# A nanobody against an Oceanisphaera cation transporter

The target is a cation transporter from Oceanisphaera, and the sequence used here may be just one domain of it. The site is a face of β-strands and their connecting loops, and the binder is a 122-residue nanobody. Every structure and outcome here comes from computation, not from experiment.

Target sequence: MITLTRLLAETSKVDRLVIQSHDMCMYLVELTLAGKPEVLAGEDGRPRVFRSIEHIKEALAELEVAGAVLVQHSPYHEMIGLAEESVPPLELDIVWPARQLG

Starting nanobody: QVQLVESGGGSVQAGGSLRLSCAASGSVSSNTLFGWYRQAPGKQRELVAAIIGSSNTVYADFVKGRFTISRDNAKNTVYLQMNSLKPEDTAVYYCKAIVFARNFLRYYDDYWGQGTQVTVSS

Predicted starting complex, target first:
């Protein structure tokens, strides 16, 4: 786990960003930093949840991100009565904005 | 396994308040994401608020400061304080838990409560 404060203070480049999306409305972030996987944490040291991808882009705007992937987990098929059927999450490459300094 | 039991629903006049509770039992932790969702007749289920850890929270835009999610880790209970209720808040409210594997967000189990009815009359 790494907090946003430590990430911004100690890192300029993220090798890979994975955004874990739940119900298309809650987003959690995994990062690869110099080959080491980390979970982006809140100040209490627990995973941080974001309301949108745009909020994640704003929070990480000062970092160079070499590649980003969105993983979407959706319960909608399960809500139609197919409770034991498993649907794998959708994985999408996403375009990440250029690093913004200042 | 996780079981979620909602309570605190009922009928209230517009402008009133209700407090929903979600008692969680089983294998929950401070790395569990709890969410409140609602579903009105003929509408899709939508996020109201979520909390992970002690204070990392998100709210749907329609909440506009009227609702507050909180968590009592000692009781494994999540609350939704609903103030300034409007008729359009009428819905079944569901508690959800997403239990993440330690340090790996891709592995998880999710659980739903049975729902509790909230009815706001004008």
């Amino acid at each position: 786990m790494i907090t946003l404060t430590r990430l911004l203070a100690e890192t300029s480049k993220v090798d890979r960003l994975v955004i874990q999306s739940h119900d298309m409305c809650m987003y959690l972030v995994e990062l690869t930093l110099a080959g080491k996987p980390e979970v982006l944490a809140g100040e209490d040291g627990r995973p941080r949840v974001f309301r949108s991808i745009e909020h994640i882009k704003e929070a990480l705007a000062e970092l160079e991100v070499a590649g980003a992937v969105l993983v979407q987990h959706s319960p909608y098929h399960e809500m139609i009565g197919l409770a034991e059927e498993s649907v794998p999450p959708l994985e999408l490459d996403i375009v990440w904005p250029a690093r913004q300094l200042g | 396994q996780v079981q979620l039991v909602e309570s605190g629903g009922g009928s209230v006049q517009a402008g009133g308040s209700l407090r929903l509770s979600c008692a969680a039992s089983g294998s929950v932790s401070s790395n569990t994401l709890f969410g409140w969702y609602r579903q009105a007749p003929g509408k899709q289920r939508e996020l109201v608020a979520a909390i992970i850890g002690s204070s990392n929270t998100v709210y749907a835009d329609f909440v506009k400061g009227r609702f507050t999610i909180s968590r009592d880790n000692a009781k494994n209970t999540v609350y939704l304080q609903m103030n300034s209720l409007k008729p359009e808040d009428t819905a079944v409210y569901y508690c959800k838990a997403i239990v993440f594997a330690r340090n790996f967000l891709r592995y998880y189990d999710d659980y739903w409560g049975q729902g509790t009815q909230v009815t706001v009359s004008s």

Residues are numbered sequentially along each chain, not by an antibody scheme. On the target, Met26, Leu28, Val39, Pro47 and Val49 offer hydrophobic surface, accompanied by His22, His73 and charged residues such as Asp23, Asp44, Arg46 and Glu91. All edits are to the nanobody, and each variant is compared with the parent, the best design up to that point.

## S30W/V58W/F100I

In CDR1, Ser30 hydrogen-bonds to target Arg46. Val58 in CDR2 lies against target Val49, Phe50 and Arg51, and Phe100 in CDR3 against target His22 and Leu28.

The variant is a large predicted loss, with no reliable binding pose. The tryptophans may be too bulky, but the removal of the ring at 100 could also matter.

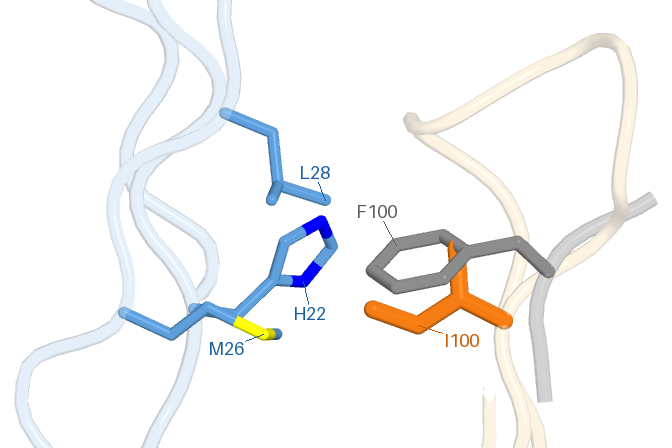
F100I near target His22, Met26 and Leu28, with the old side chain gray, the new one orange and target residues blue. Here and below, any dashes link polar atoms that lie close in one sampled model; a bond that most other predictions lack is treated as absent in the text.

## S30R/L33F/V58G

Ser30 and Val58 change along with CDR1 Leu33, which rests on target Met26, Leu28 and Val49.

A large predicted loss follows, and the model cannot place the nanobody with confidence. Plausibly, arginine at 30 repels target Arg46, phenylalanine crowds the hydrophobic patch, or glycine gives up the valine's packing.

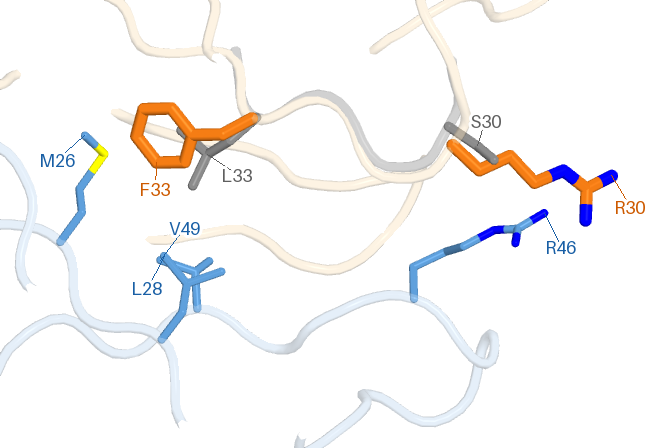
L33F and S30R, overlaid on the parent's pose, with target Met26, Leu28, Arg46 and Val49.

## I52F/G53K/I98S

In CDR2, Ile52 sits on target Pro47 and Val49, while Gly53 grazes target Asp44 and Arg46. CDR3 Ile98 leans on target His22.

This set brings a large predicted loss and an uncertain pose. Enlarging two neighbors may crowd the target loop, while serine offers His22 less surface.

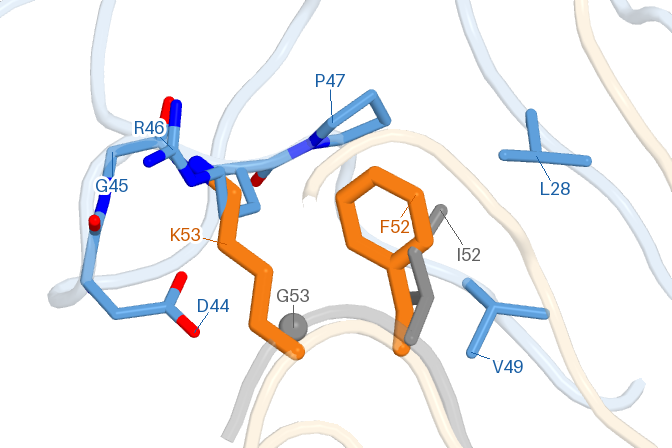
I52F and G53K, overlaid on the parent's pose, with target Asp44, Arg46, Pro47 and Val49.

## Y59T/L105I/Y108M

CDR2 Tyr59 only brushes target Arg51. In CDR3, Leu105 nestles among target Leu28, Glu30, Val39 and Pro47, with a backbone hydrogen bond to Glu30. Tyr108 contacts target His22 and His73, hydrogen-bonding to the latter.

The predicted loss is large, and no dependable pose emerges. Reshaping two well-engaged CDR3 side chains together is a likely cause.

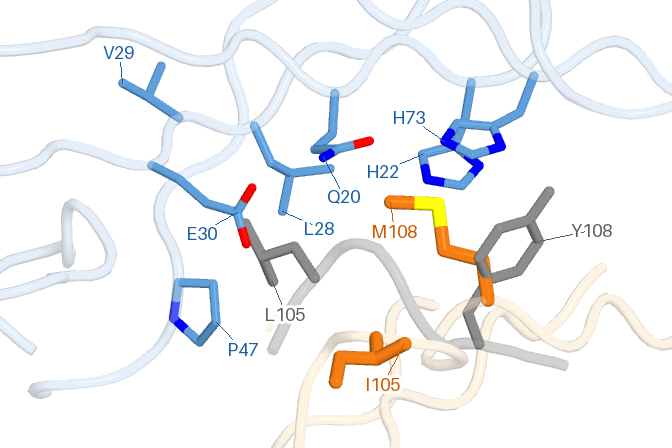
L105I and Y108M, overlaid on the parent's pose, with target His22, Leu28, Glu30 and His73.

## F100Y/A101S/D110E

All three positions are in CDR3. Phe100 touches target His22 and Leu28, Ala101 has no consistent contact, and Asp110 lies near the like charge of target Glu78.

The result is a predicted gain, and this variant becomes the parent. Tyr100 keeps the ring's packing and adds a hydrogen bond to His22. Ser101 remains uninvolved, and Glu110 is close to both Asp23 and Glu78 of the target. The new bond is the most plausible benefit, though it is not isolated here.

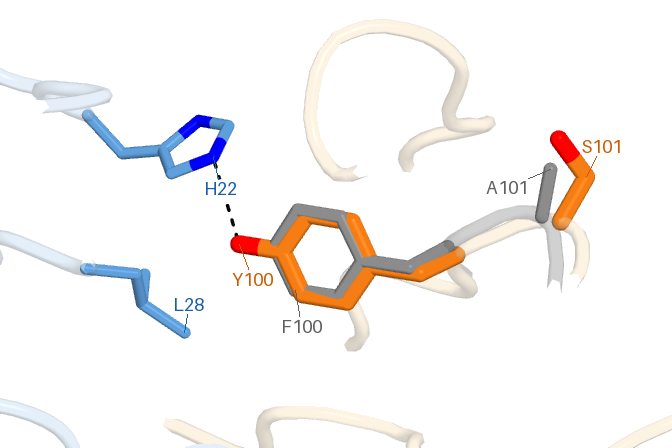
F100Y and A101S with target His22 and Leu28.

## S30N/G53S/L105H

Ser30 bonds to target Arg46, with Gly53 at the edge of the same loop. Leu105 now reaches target Gln20 as well as its earlier partners.

Together the edits give a large predicted loss, leaving the pose unresolved. A polar histidine may suit the leucine's largely hydrophobic seat poorly, but the other edits could contribute.

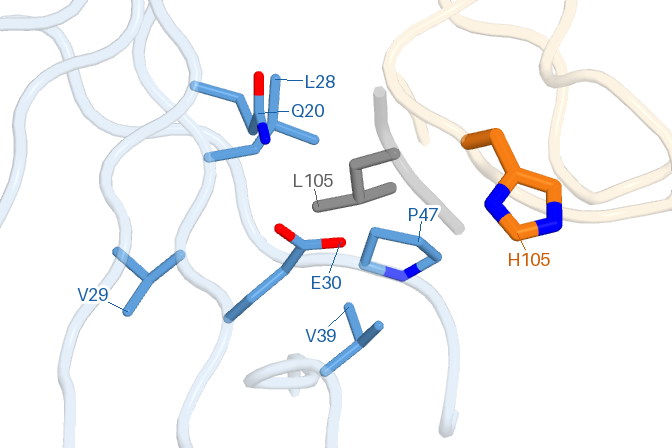
L105H, overlaid on the parent's pose, with target Gln20, Leu28, Glu30, Val39 and Pro47.

## S30E/A50I/G53S

Ser30 and Gly53, both beside target Arg46, change with CDR2 Ala50, which touches target Met26.

Here too the predicted loss is large. Glu30 of the nanobody bonds to Arg46 through backbone and forms no salt bridge, while Ile50 still touches Met26. Ser53 gains a hydrogen bond to target Asp44, but neighboring Ser54 loses its bonds there, and framework Leu47 leaves Met26. The added bulk may displace CDR2 from its earlier fit.

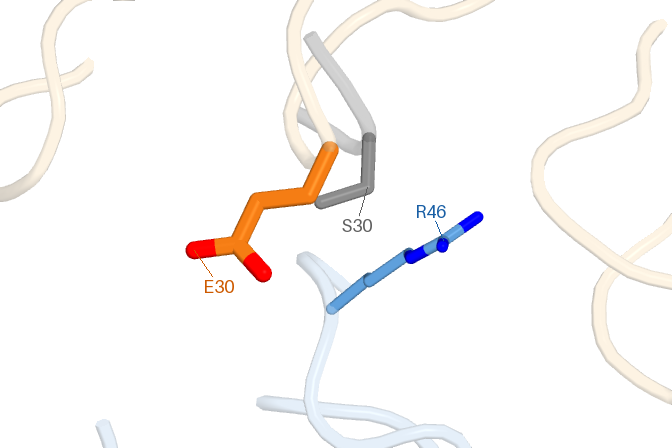
S30E beside target Arg46.

## R106G

CDR3 Arg106 forms a salt bridge with target Glu91.

This single edit causes a large predicted loss. Gly106 only skims target Gln20 and Glu30; Ser54 loses its side-chain bond to target Asp44, and Tyr100 its packing on target His22. New bonds from Tyr59 and Asp61 to target Arg51 do not compensate. The salt bridge probably anchors CDR3, although glycine's flexibility may also count.

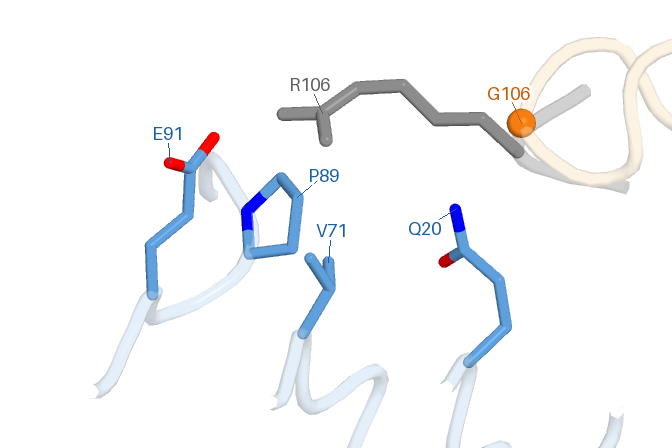
R106G with target Gln20, Val71, Pro89 and Glu91.

## L33F/I52V/F104L

Leu33 contacts target Met26 and Val49, and Ile52 target Pro47 and Val49. CDR3 Phe104 scarcely reaches target Glu30.

The model finds no convincing pose, and the predicted loss is large. Both variants with Phe33 fare this way, which suggests limited room there, though neither tests it alone.

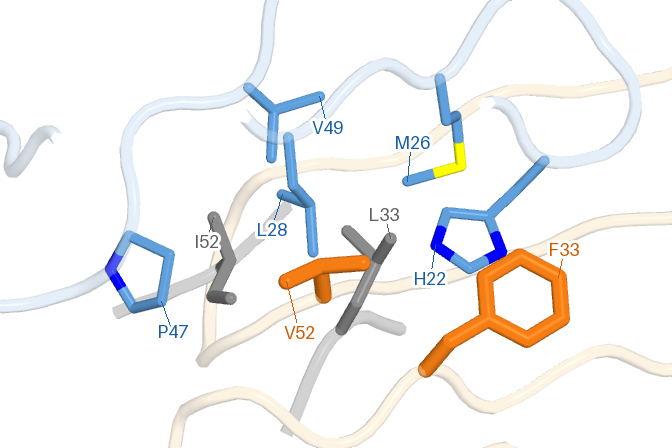
I52V and L33F with target Met26, Leu28, Pro47 and Val49.

## S30T/S54D/L105I

Ser30 hydrogen-bonds to target Arg46, Ser54 to target Asp44, and the Leu105 backbone to target Glu30.

This is a predicted loss, though not a large one. Thr30 preserves its bond. Asp54 keeps only the backbone bond and sets a negative charge beside Asp44. Ile105 picks up target Val29 but loses Pro47 and Glu30. Charge repulsion and isoleucine's different branching are both reasonable explanations.

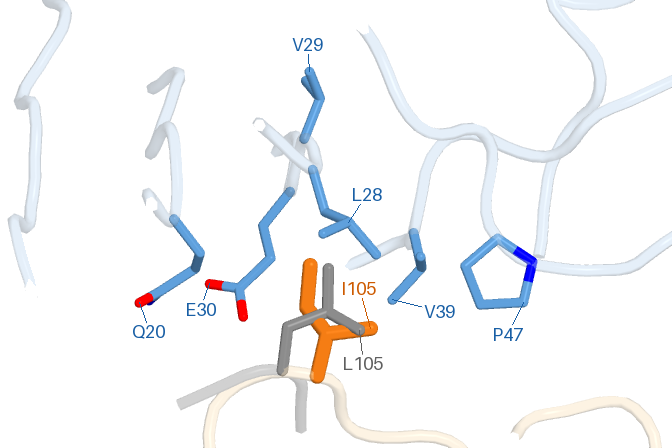
L105I with target Gln20, Leu28, Val29, Glu30, Val39 and Pro47.

## S29D/Y100F/F104Y

CDR1 Ser29 makes no lasting contact, Tyr100 bonds to target His22, and Phe104 is marginal to target Glu30.

A large predicted loss comes with an unreliable pose. Phenylalanine cannot make the tyrosine's bond, but the starting design docks with Phe100, so the contacts do not explain the size of the loss.

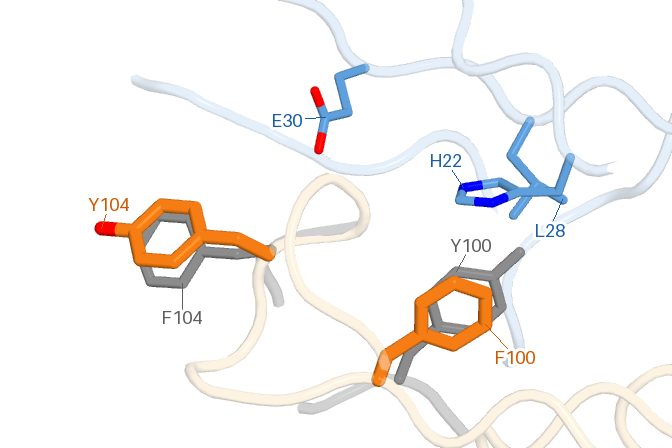
Y100F and F104Y with target His22, Leu28 and Glu30.

## V58L/I98Q/R106T

Val58 lies along target Val49 to Arg51, Ile98 touches target His22, and Arg106 pairs with target Glu91.

The outcome is a large predicted loss without a trustworthy pose. Threonine cannot form the salt bridge, so the result agrees with R106G, whatever the other edits add.

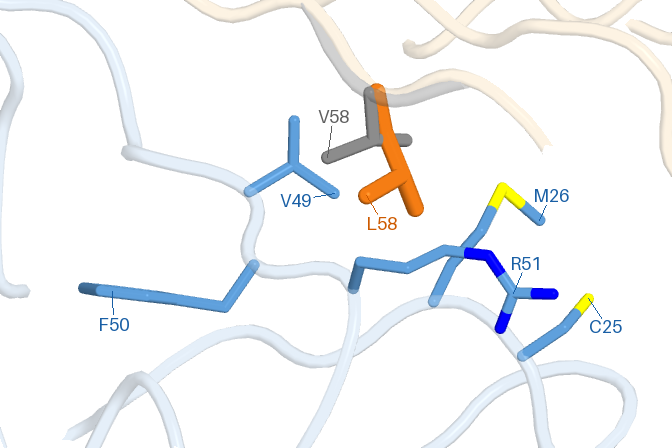
V58L, overlaid on the parent's pose, with target Val49, Phe50 and Arg51.

## N31Y/A50P/G53I

CDR1 Asn31 rests on target Pro47, Ala50 meets target Met26, and Gly53 borders target Asp44 and Arg46.

Docking becomes uncertain, and the predicted loss is large. Proline may distort the backbone, and the larger residues at 31 and 53 may crowd the target loop.

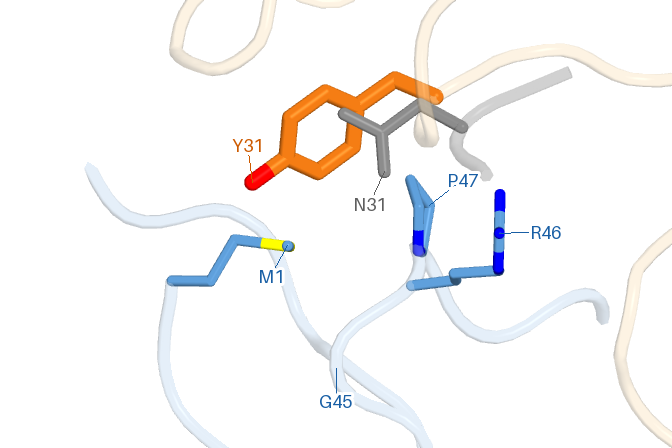
N31Y with target Met1, Gly45, Arg46 and Pro47.

## Y108F

Tyr108 lies against target His22 and His73, and hydrogen-bonds to His73.

Removing its hydroxyl yields a predicted gain, and the edit is carried forward. Phe108 retains contact with both histidines. The ring seems to be what matters; the hydrogen bond may not have repaid the cost of taking the hydroxyl out of water.

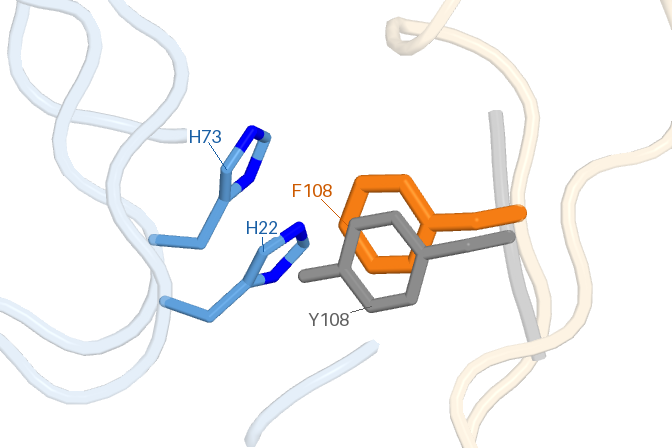
Y108F with target His22 and His73.

## S30Q/L33V/E110R

Ser30 bonds to target Arg46, Leu33 covers target Met26 and Val49, and Glu110 sits near target Asp23.

The variant shows a large predicted loss and no settled pose. Arginine ought to complement Asp23, but any benefit could be masked by a longer residue at 30 or a shorter one at 33.

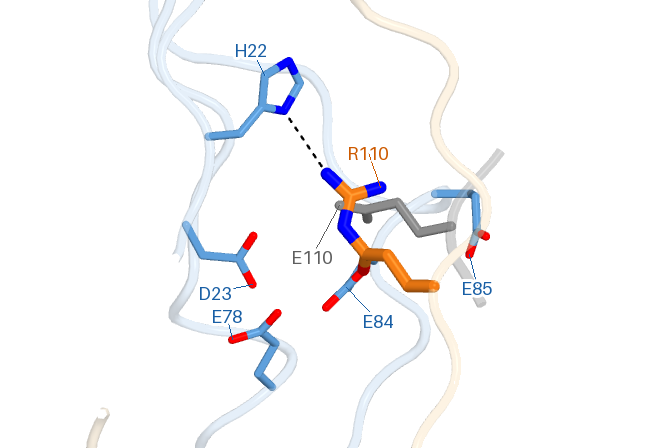
E110R with target His22, Asp23, Glu78, Glu84 and Glu85.

## Y59F

Tyr59 makes only glancing contact with target Arg51.

The prediction is essentially unchanged, so the parent stays. Phe59 shows a backbone hydrogen bond to Arg51, which needs no particular side chain. The hydroxyl appears dispensable.

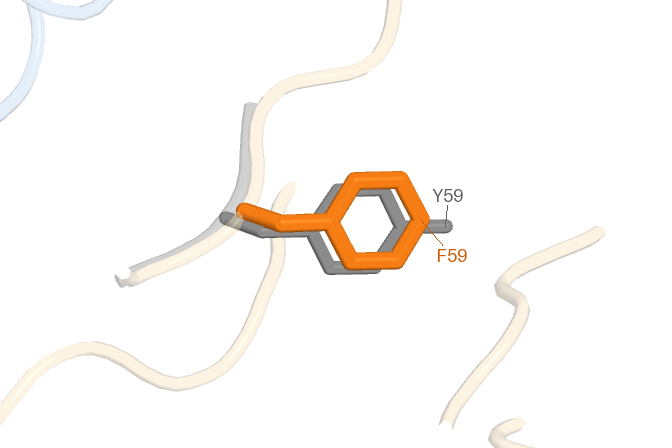
Y59F, with no target residue close enough to be drawn.

## S54T

Ser54 hydrogen-bonds to target Asp44 through both backbone and side chain.

There is no appreciable predicted gain or loss, and the edit is not kept. Thr54 retains just the backbone bond, suggesting that the side-chain bond contributes little.

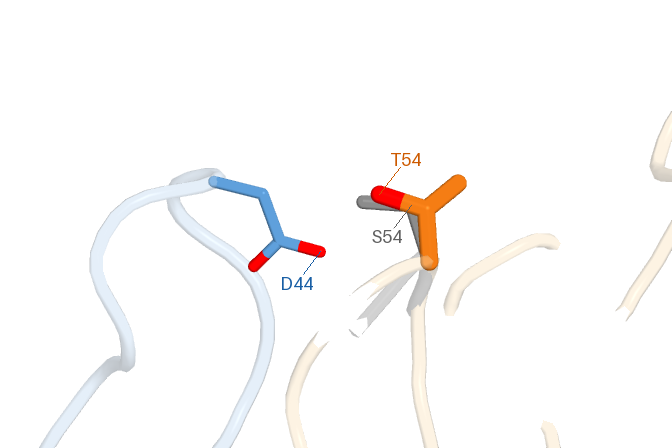
S54T beside target Asp44.

## Y59F/N103G/F104G

All three residues are peripheral: Tyr59 grazes target Arg51, and in CDR3, Asn103 grazes target Val39 and Phe104 target Glu30.

The combination produces a predicted gain and is kept. Phe59 makes its backbone bond to Arg51, and the glycines contribute almost no contact. Asn56 gains a bond to the backbone of target Arg46, while Leu33, Ala50 and Tyr100 each lose some packing. Since Y59F alone is neutral, the glycines are implicated, perhaps by easing the turn before Leu105. The contacts do not settle this.

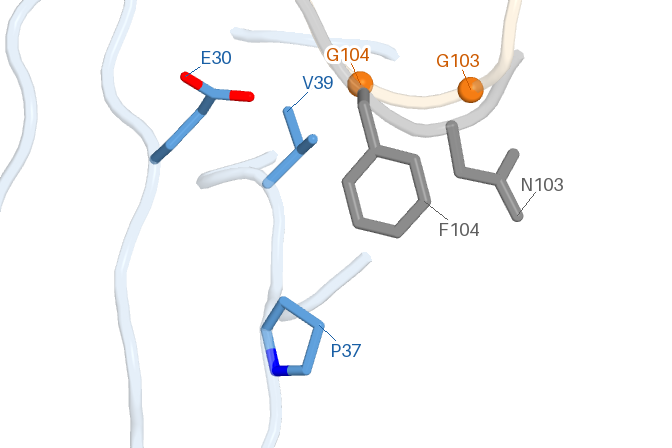
F104G and N103G with target Glu30, Pro37 and Val39.

## The final design

The best design carries Y59F/F100Y/A101S/N103G/F104G/Y108F/D110E. It is a large predicted gain over the start, with a confidently modelled interface.

Final sequence: QVQLVESGGGSVQAGGSLRLSCAASGSVSSNTLFGWYRQAPGKQRELVAAIIGSSNTVFADFVKGRFTISRDNAKNTVYLQMNSLKPEDTAVYYCKAIVYSRGGLRYFDEYWGQGTQVTVSS

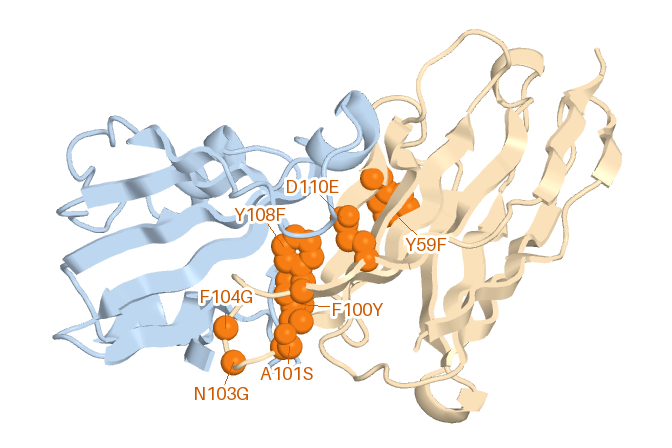
The final complex, with the target pale blue, the nanobody pale orange and side chains that differ from the start as orange spheres.

## What this target wants

The predictions favor a CDR3 with a positive charge at 106 for target Glu91 and leucine at 105 against target Leu28, Val39 and Pro47. They favor aromatic rings at the target histidines: phenylalanine at 108 and, less certainly, tyrosine at 100, alongside Ile98. Glycines at 103 and 104 suit the loop as a pair.

Elsewhere, the favored designs keep the medium-sized aliphatic residues Leu33, Leu47, Ile52 and Val58 on the surface around target Met26 and Val49. Small hydroxyl-bearing residues at 30 and 54 meet target Arg46 and Asp44, with Asn56 bonding to the same loop. Tyr37 and Lys96 engage target Asp23, though neither is varied here.

The clearest thing to avoid is losing Arg106. The predictions also lean against added bulk at 30, 33, 50 and 53, an acid at 54, and replacing Leu105, but those cautions rest on combined edits and cannot be assigned firmly to single positions.